Q: What surface does the binder cover on this target, a HEPN domain-containing protein from Planctomycetia?

The target sequence is MSDTRLMDLEAAWREREIEAAKLVADHPSTGLALRIYALEIRLKTLICKTLAIPFLPRQCKTHAIDELIVFTGFSSELDDPANAGIRQNWELLVDFARNRLNGIRYLPAGALDGDDLALYLSALDDPKDGVWTWLSRHP

The starting minibinder is RRRRRRRRRILRRSRNGRRRWRRQLRRMNIEELKDFVKEIIRQMKEQGASQEAIVETVKNILKVIRQFLDEVGNEDPEEELEEFEEMALKFLQ

Co-folded model of the target and the binder:
């Protein structure tokens, strides 16, 4: 029995957030990558909480955040016109995770443009339309 | 202004990705959703969950499946949900 437990996932995303906070100023690509990993793990915790189970279903053992959001039950909120800003930020982060995240490990510090960094950090943390902000409203 | 142009360019590319994402969701057919429910019930039984806890989880899964069926444009989601509920009750035995 090889189960991924909710309690381990809860600790793991908090650890990634602490690590990211320490690295983003001097190692922004690594800091951002850790933020995206924390986002993935938090989505997995939200799946467990939505389903009220203490473990992650095998079908949810994926890195694809665009698949994970479906299993949270919150994906329809992204189609609400009142959440258009959140939806746009979500799409930016999905694009980054799909198209740029793997490549960062092969690039030196500074390879991520400062405007792109600010864009993705705002997509996570904007007080109104941040994806991390939005997900934090779900217990 | 430079941030707005970059954002607009990324969002255009992202919208193509959203259509691909919707196509991927459509590939997750009814049989895969049934297997998803069965596997979760099996895992809960393996961990010693009570029948009450399993029933509660099935209710939560049906809510997620309903949203998925609506997103993919299923014509009769209530009929599909009844099939999922019937299957889950049978599997709980």
């Amino acid at each position: 029995m090889s189960d991924t437990r909710l309690m381990d996932l809860e600790a793991a995303w908090r650890e990634r957030e602490i690590e990211a906070a320490k690295l983003v100023a001097d190692h922004p690509s690594t800091g951002l990558a850790l933020r995206i990993y924390a986002l993935e793990i938090r989505l997995k915790t939200l799946i467990c909480k939505t389903l009220a189970i203490p473990f992650l279903p095998r079908q949810c053992k994926t890195h694809a955040i665009d698949e994970l959001i479906v299993f949270t039950g919150f994906s329809s909120e992204l189609d609400d016109p009142a959440n258009a800003g959140i939806r746009q930020n979500w799409e930016l982060l999905v694009d980054f995770a799909r198209n740029r995240l793997n490549g960062i490990r092969y690039l030196p510090a500074g390879a991520l443009d400062g405007d792109d960094l600010a864009l993705y950090l705002s997509a996570l943390d904007d007080p109104k339309d941040g994806v991390w902000t939005w997900l934090s409203r779900h217990p | 202004r430079r941030r707005r142009r970059r954002r607009r360019r990324i969002l255009r590319r992202s919208r193509n990705g959203r259509r691909r994402w919707r196509r991927q969701l459509r590939r997750m057919n009814i049989e895969e959703l049934k297997d998803f429910v069965k596997e979760i019930i099996r895992q809960m039984k393996e961990q010693g969950a009570s029948q009450e806890a399993i029933v509660e989880t099935v209710k939560n899964i049906l809510k997620v499946i309903r949203q998925f069926l609506d997103e993919v444009g299923n014509e009769d989601p209530e009929e599909e949900l009844e099939e999922f509920e019937e299957m889950a009750l049978k599997f709980l035995q």

A: Its second and third helices cover a largely hydrophobic patch around the target's Leu51, Phe55, Pro57 and Phe71. Its arginine-rich first helix runs past target Leu92 and several acidic residues. The structures here are computed rather than measured, so every effect on binding is a prediction.

Q: Each trial alters the parent, the best binder so far. What does Q43M do in helix 2?

A: Gln43 rests against target Phe55 and Arg58. Predicted affinity holds steady, so the parent stays. Methionine keeps only Phe55, suggesting that the Arg58 contact adds little.

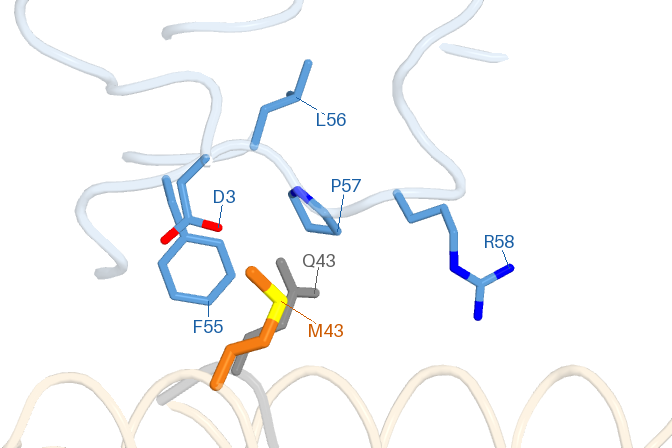
Q43M near target Phe55 and Arg58, with the old side chain gray, the new one orange and target residues blue. These views use one predicted model apiece and draw its polar contacts as dashes; the text counts only contacts that most of the models share.

Q: And R13D, in helix 1?

A: Arg13 forms a salt bridge with target Asp95. Predicted binding is essentially unchanged, and Arg13 stays. Aspartate finds no stable partner, so that bridge seems dispensable.

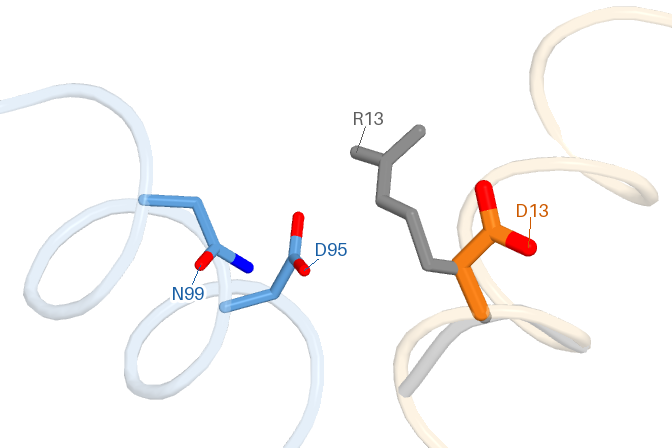
R13D near target Asp95 and Asn99.

Q: What about E39D with Q43A?

A: Glu39 pairs with target Arg58, which Gln43 touches along with Phe55. Together they are predicted to boost binding, and both carry forward. Asp39 keeps the salt bridge and adds a hydrogen bond to target Gln59, while Ala43 still meets Phe55. Shorter side chains may fit better here, though neither is tested alone.

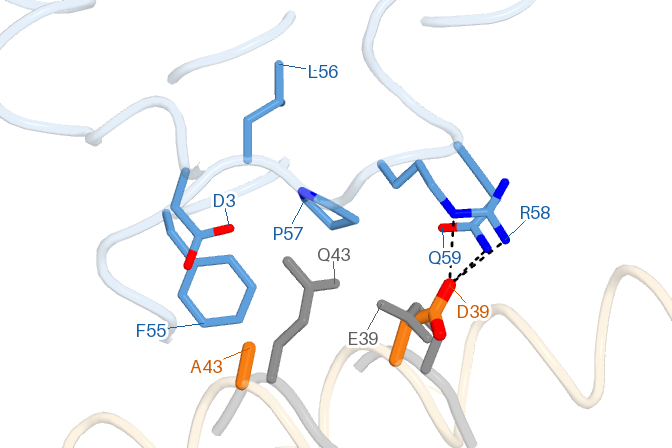
E39D and Q43A near target Phe55, Arg58 and Gln59.

Q: How does F68H fare in helix 3?

A: Phe68 only grazes target Val70. There is no clear predicted change, and the parent stands. Histidine sits against Val70, apparently to little benefit.

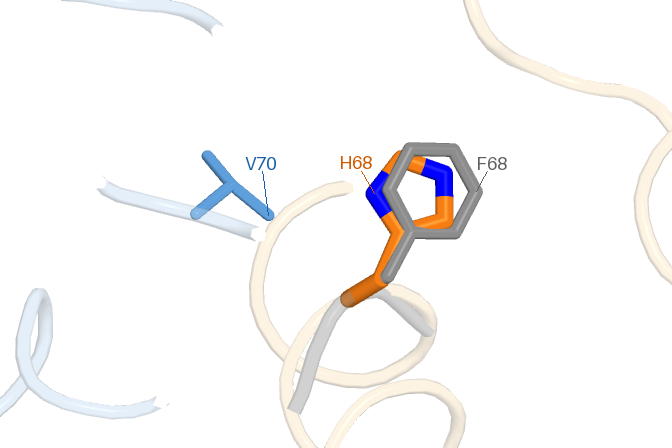
F68H beside target Val70.

Q: What of Q47E, in helix 2?

A: Gln47 lies against target Phe55. Predicted affinity increases, and Glu47 joins the parent. It touches target Met1 and forms a salt bridge with Arg5. Glutamate is about glutamine's size, so the added charge is the likely reason.

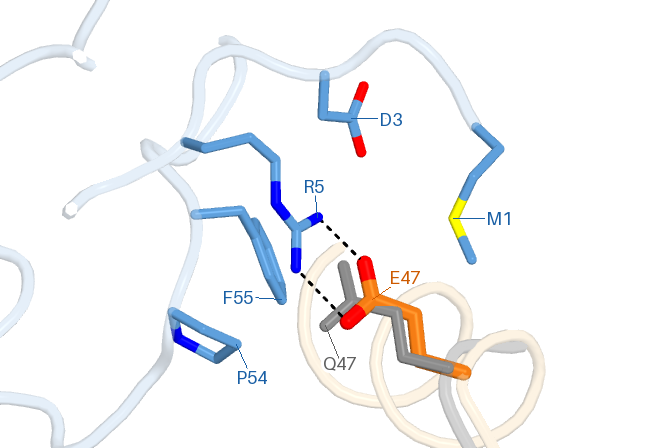
Q47E near target Met1, Arg5 and Phe55.

Q: Suppose helix 3 takes I61E?

A: Ile61 brushes target Leu51. The prediction stays level, so isoleucine remains. Glutamate lies against Leu51, probably using its methylenes, and contacts gained elsewhere bring no net benefit.

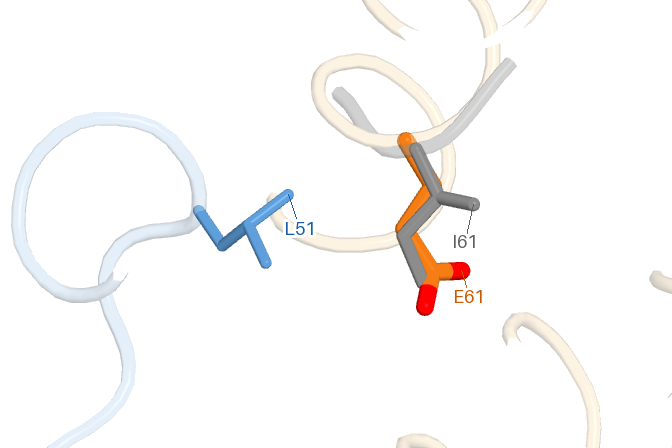
I61E beside target Leu51.

Q: What happens with L11M and A49H?

A: Leu11 touches target Gln88 and Leu92, while Ala49, in a loop, has no steady partner. The pair gives a predicted gain and is kept. Met11 also reaches target Glu91, and His49 settles against Pro54. Either added contact could be responsible.

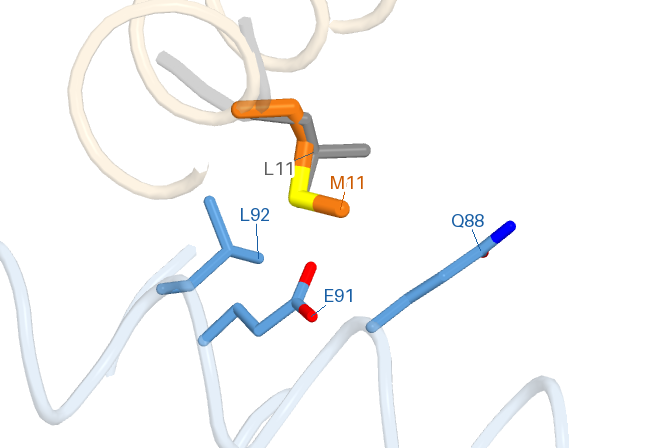
L11M near target Gln88, Glu91 and Leu92.

Q: And E32F, in helix 2?

A: Glu32 makes no lasting contact with the target. The replacement is predicted to boost binding and enters the parent. Phe32 lies on target Gln59, and the binder's Met28 gains contact with target Glu67 and Phe71. The ring probably extends the buried surface at the edge of the hydrophobic patch.

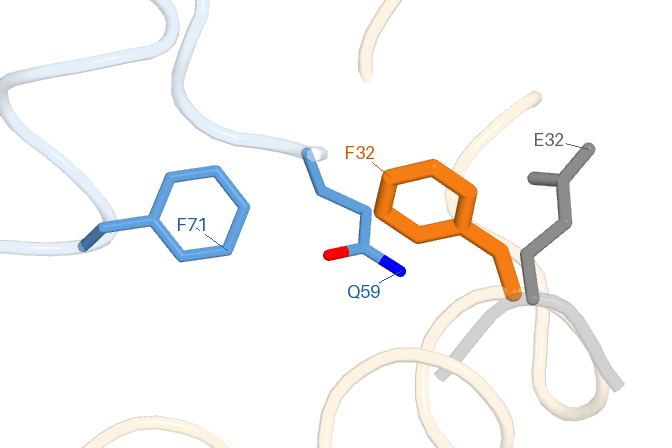
E32F near target Gln59 and Phe71.

Q: How about F36L with D39E?

A: Phe36 nestles among target Pro57, Gln59 and Phe71, while Asp39 engages Arg58 and Gln59. Predicted affinity decreases sharply, and both are dropped. Leu36 touches the same residues, and Glu39 keeps the salt bridge but loses the side-chain hydrogen bond to Gln59. Leucine may fill the space less well than a ring, or glutamate may be too long.

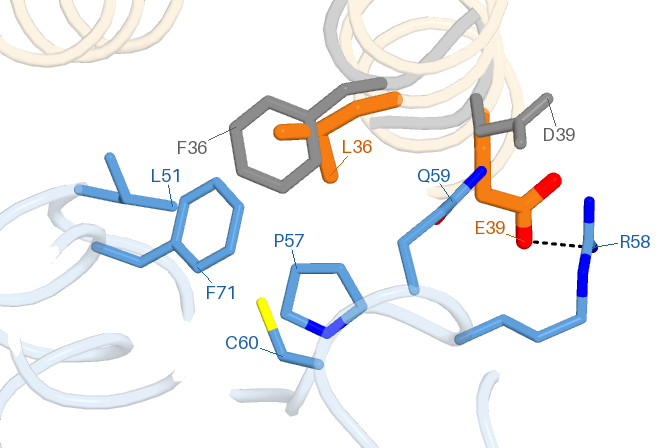
F36L and D39E near target Pro57, Arg58, Gln59 and Phe71.

Q: What do F36Y and F68Y do together?

A: Phe36 has those same neighbors, and Phe68 now rests on target Val70. The result is a predicted gain, so both tyrosines carry forward. Tyr36 additionally reaches target Cys60, and Tyr68 stays on Val70. Each keeps its ring and adds a hydroxyl, but which one helps is unclear.

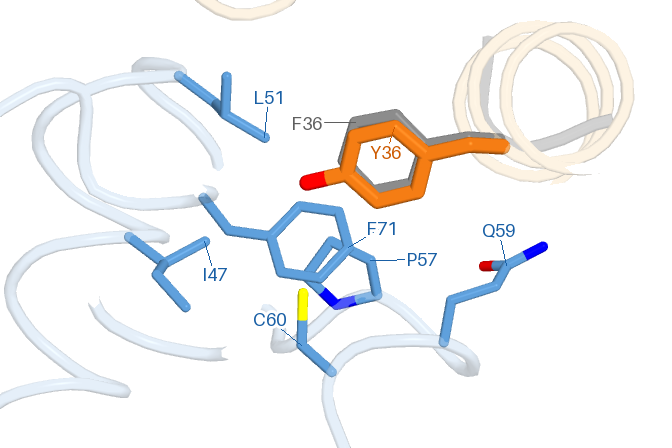
F36Y near target Pro57, Gln59, Cys60 and Phe71.

Q: What about N16F with Y36F?

A: Asn16, in helix 1, has no regular partner, and Tyr36 meets target Pro57, Gln59, Cys60 and Phe71. Predicted affinity is about the same, leaving the parent in place. Phe16 finds target Trp90 and Glu91, while Phe36 keeps all those neighbors and adds Leu51. The hydroxyl may be unnecessary, unless Phe16 offsets its loss.

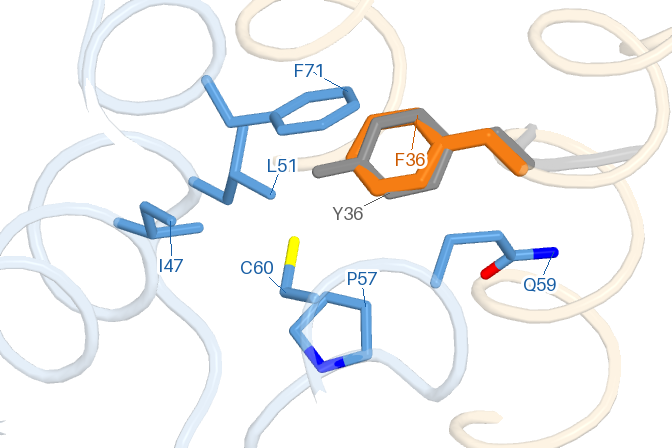
Y36F near target Leu51, Pro57, Cys60 and Phe71.

Q: And I40V, in helix 2?

A: Ile40 sits on target Pro57. The replacement is neutral in the prediction and is not adopted. Valine still reaches the proline, so the extra carbon seems to matter little.

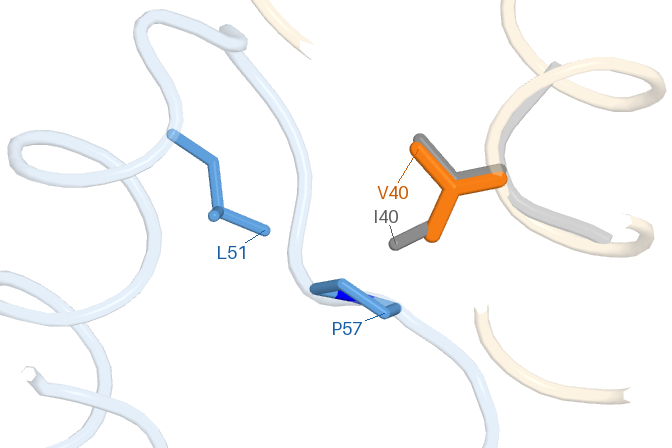
I40V near target Leu51 and Pro57.

Q: What does E71L do in helix 3?

A: Glu71 hydrogen-bonds to target Ser75 and the Ser76 backbone, close to the negative Asp79. Predicted binding hardly moves, and Glu71 stays. Leucine only skims the surface, so lost hydrogen bonds may be balanced by relief from repulsion.

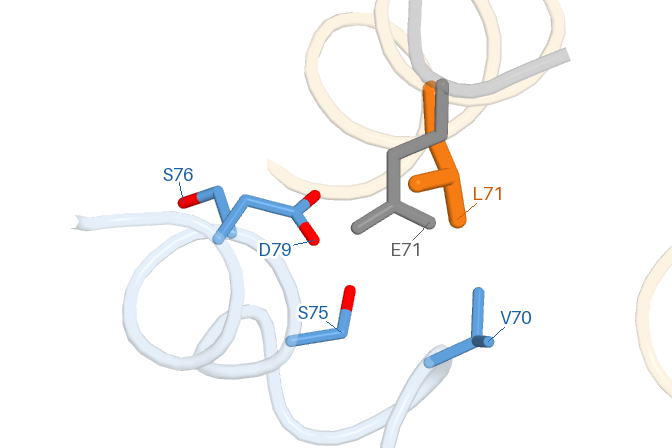
E71L near target Ser75, Ser76 and Asp79.

Q: How does R18K fare?

A: Arg18, in helix 1, lies near the like-charged target Arg87. No real change is predicted, so the parent is retained. Lysine makes no steady contact, suggesting that this position contributes little.

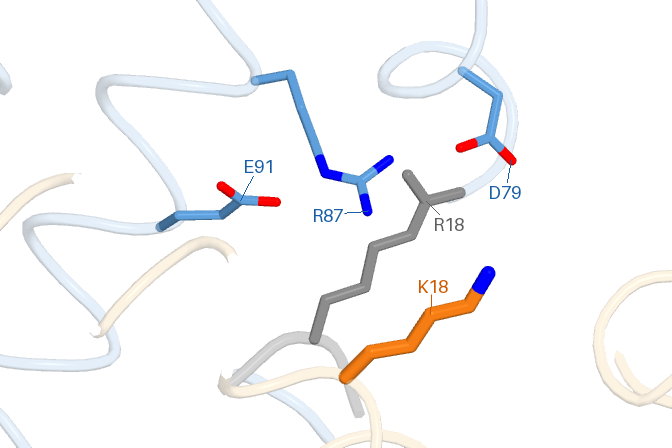
R18K near target Asp79, Arg87 and Glu91.

Q: What about I40L with V64H?

A: Ile40 touches target Pro57, and Val64, in helix 3, touches Phe71. The pair is predicted to diminish binding greatly and is discarded. The variant cannot be placed reliably on the target, so its contacts are unknown. A larger, polar histidine may disrupt the hydrophobic patch, though leucine's different branching could also be responsible.

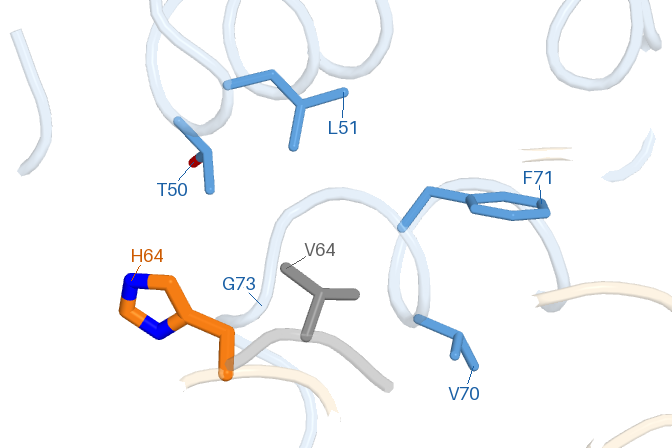
V64H laid onto the parent's pose, near target Leu51, Val70 and Phe71.

Q: And Y36W with N60M?

A: Tyr36 contacts target Pro57, Gln59, Cys60 and Phe71, while Asn60, in helix 3, touches Leu51 and hydrogen-bonds to its backbone. A predicted loss follows, and neither is kept. Trp36 gains Leu51 but gives up Pro57 and Cys60, and Met60 loses the hydrogen bond. Tryptophan may be too bulky, though the effects are not separated.

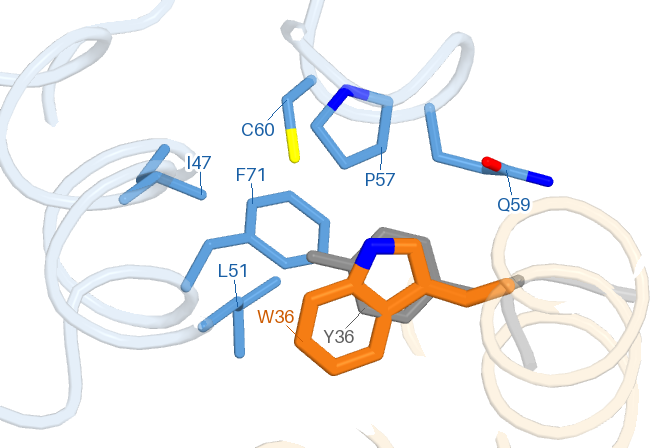
Y36W near target Leu51, Pro57, Cys60 and Phe71.

Q: What do F32D and E47L do?

A: Phe32 covers target Gln59 and Phe71. Glu47 touches Met1 and Phe55, hydrogen-bonds to the Ser2 backbone and pairs with Arg5. Predicted affinity decreases steeply, so the parent stands. Asp32 scarcely reaches Gln59, and Leu47 keeps the packing but loses the polar bonds. Each removes a feature that helped on its own, so both probably contribute.

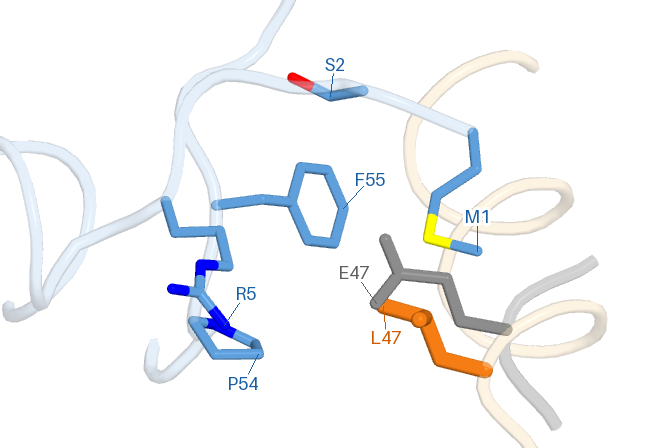
E47L near target Met1, Ser2, Arg5 and Phe55.

Q: What of M28L with N60L?

A: Met28, in a loop, rests on target Val70 and Phe71, and Asn60 bonds to the Leu51 backbone. Predicted binding is comparable, and neither carries forward. Leu28 keeps its partners, while Leu60 touches Leu51 without the hydrogen bond. That bond seems expendable, which points tentatively to tryptophan in the N60M pair.

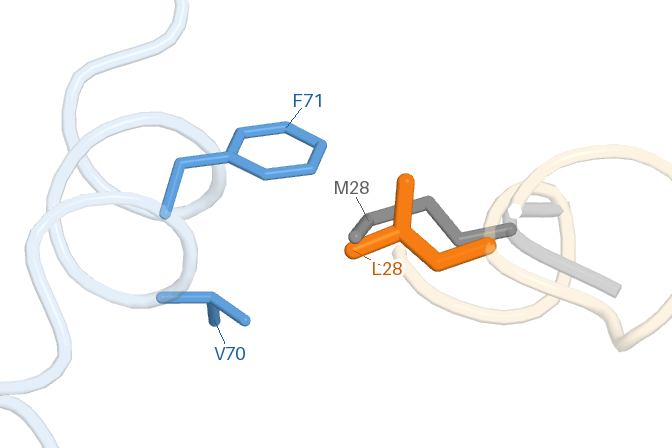
M28L near target Val70 and Phe71.

Q: Which design is best overall?

A: It is the parent carrying L11M, E32F, F36Y, E39D, Q43A, Q47E, A49H and F68Y. Its interface is modeled with confidence, and its predicted affinity is far higher than the starting design's.

Its sequence is RRRRRRRRRIMRRSRNGRRRWRRQLRRMNIEFLKDYVKDIIRAMKEEGHSQEAIVETVKNILKVIRQYLDEVGNEDPEEELEEFEEMALKFLQ

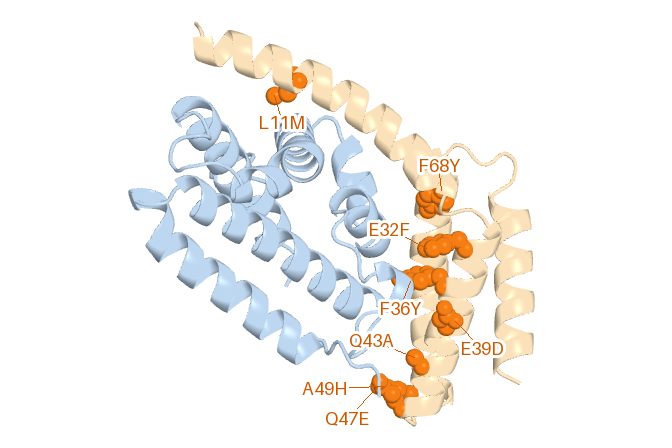
The final complex, with the target pale blue, the binder pale orange and side chains that differ from the start as orange spheres.

Q: What does this target want from a binder?

A: The predictions favor a close hydrophobic fit around target Pro57, Gln59 and Phe71. That means an aromatic ring at binder position 32, tyrosine or phenylalanine at 36, isoleucine or valine at 40, and probably a small nonpolar residue at 64. Around that patch they favor acids facing the target's arginines, with Glu47 at Arg5 and Asp39 at Arg58. Phe32 and Glu47 have the clearest support, while Met11, Asp39, Ala43, His49 and the tyrosines appear in gains only as members of pairs.

Binder positions 13, 18, 61 and 71 tolerate the replacements tried. The predictions argue against losing the ring at 32 together with the charge at 47, and against pairing Leu40 with His64. Leucine or tryptophan at 36 also looks risky, though each is tested only alongside another replacement.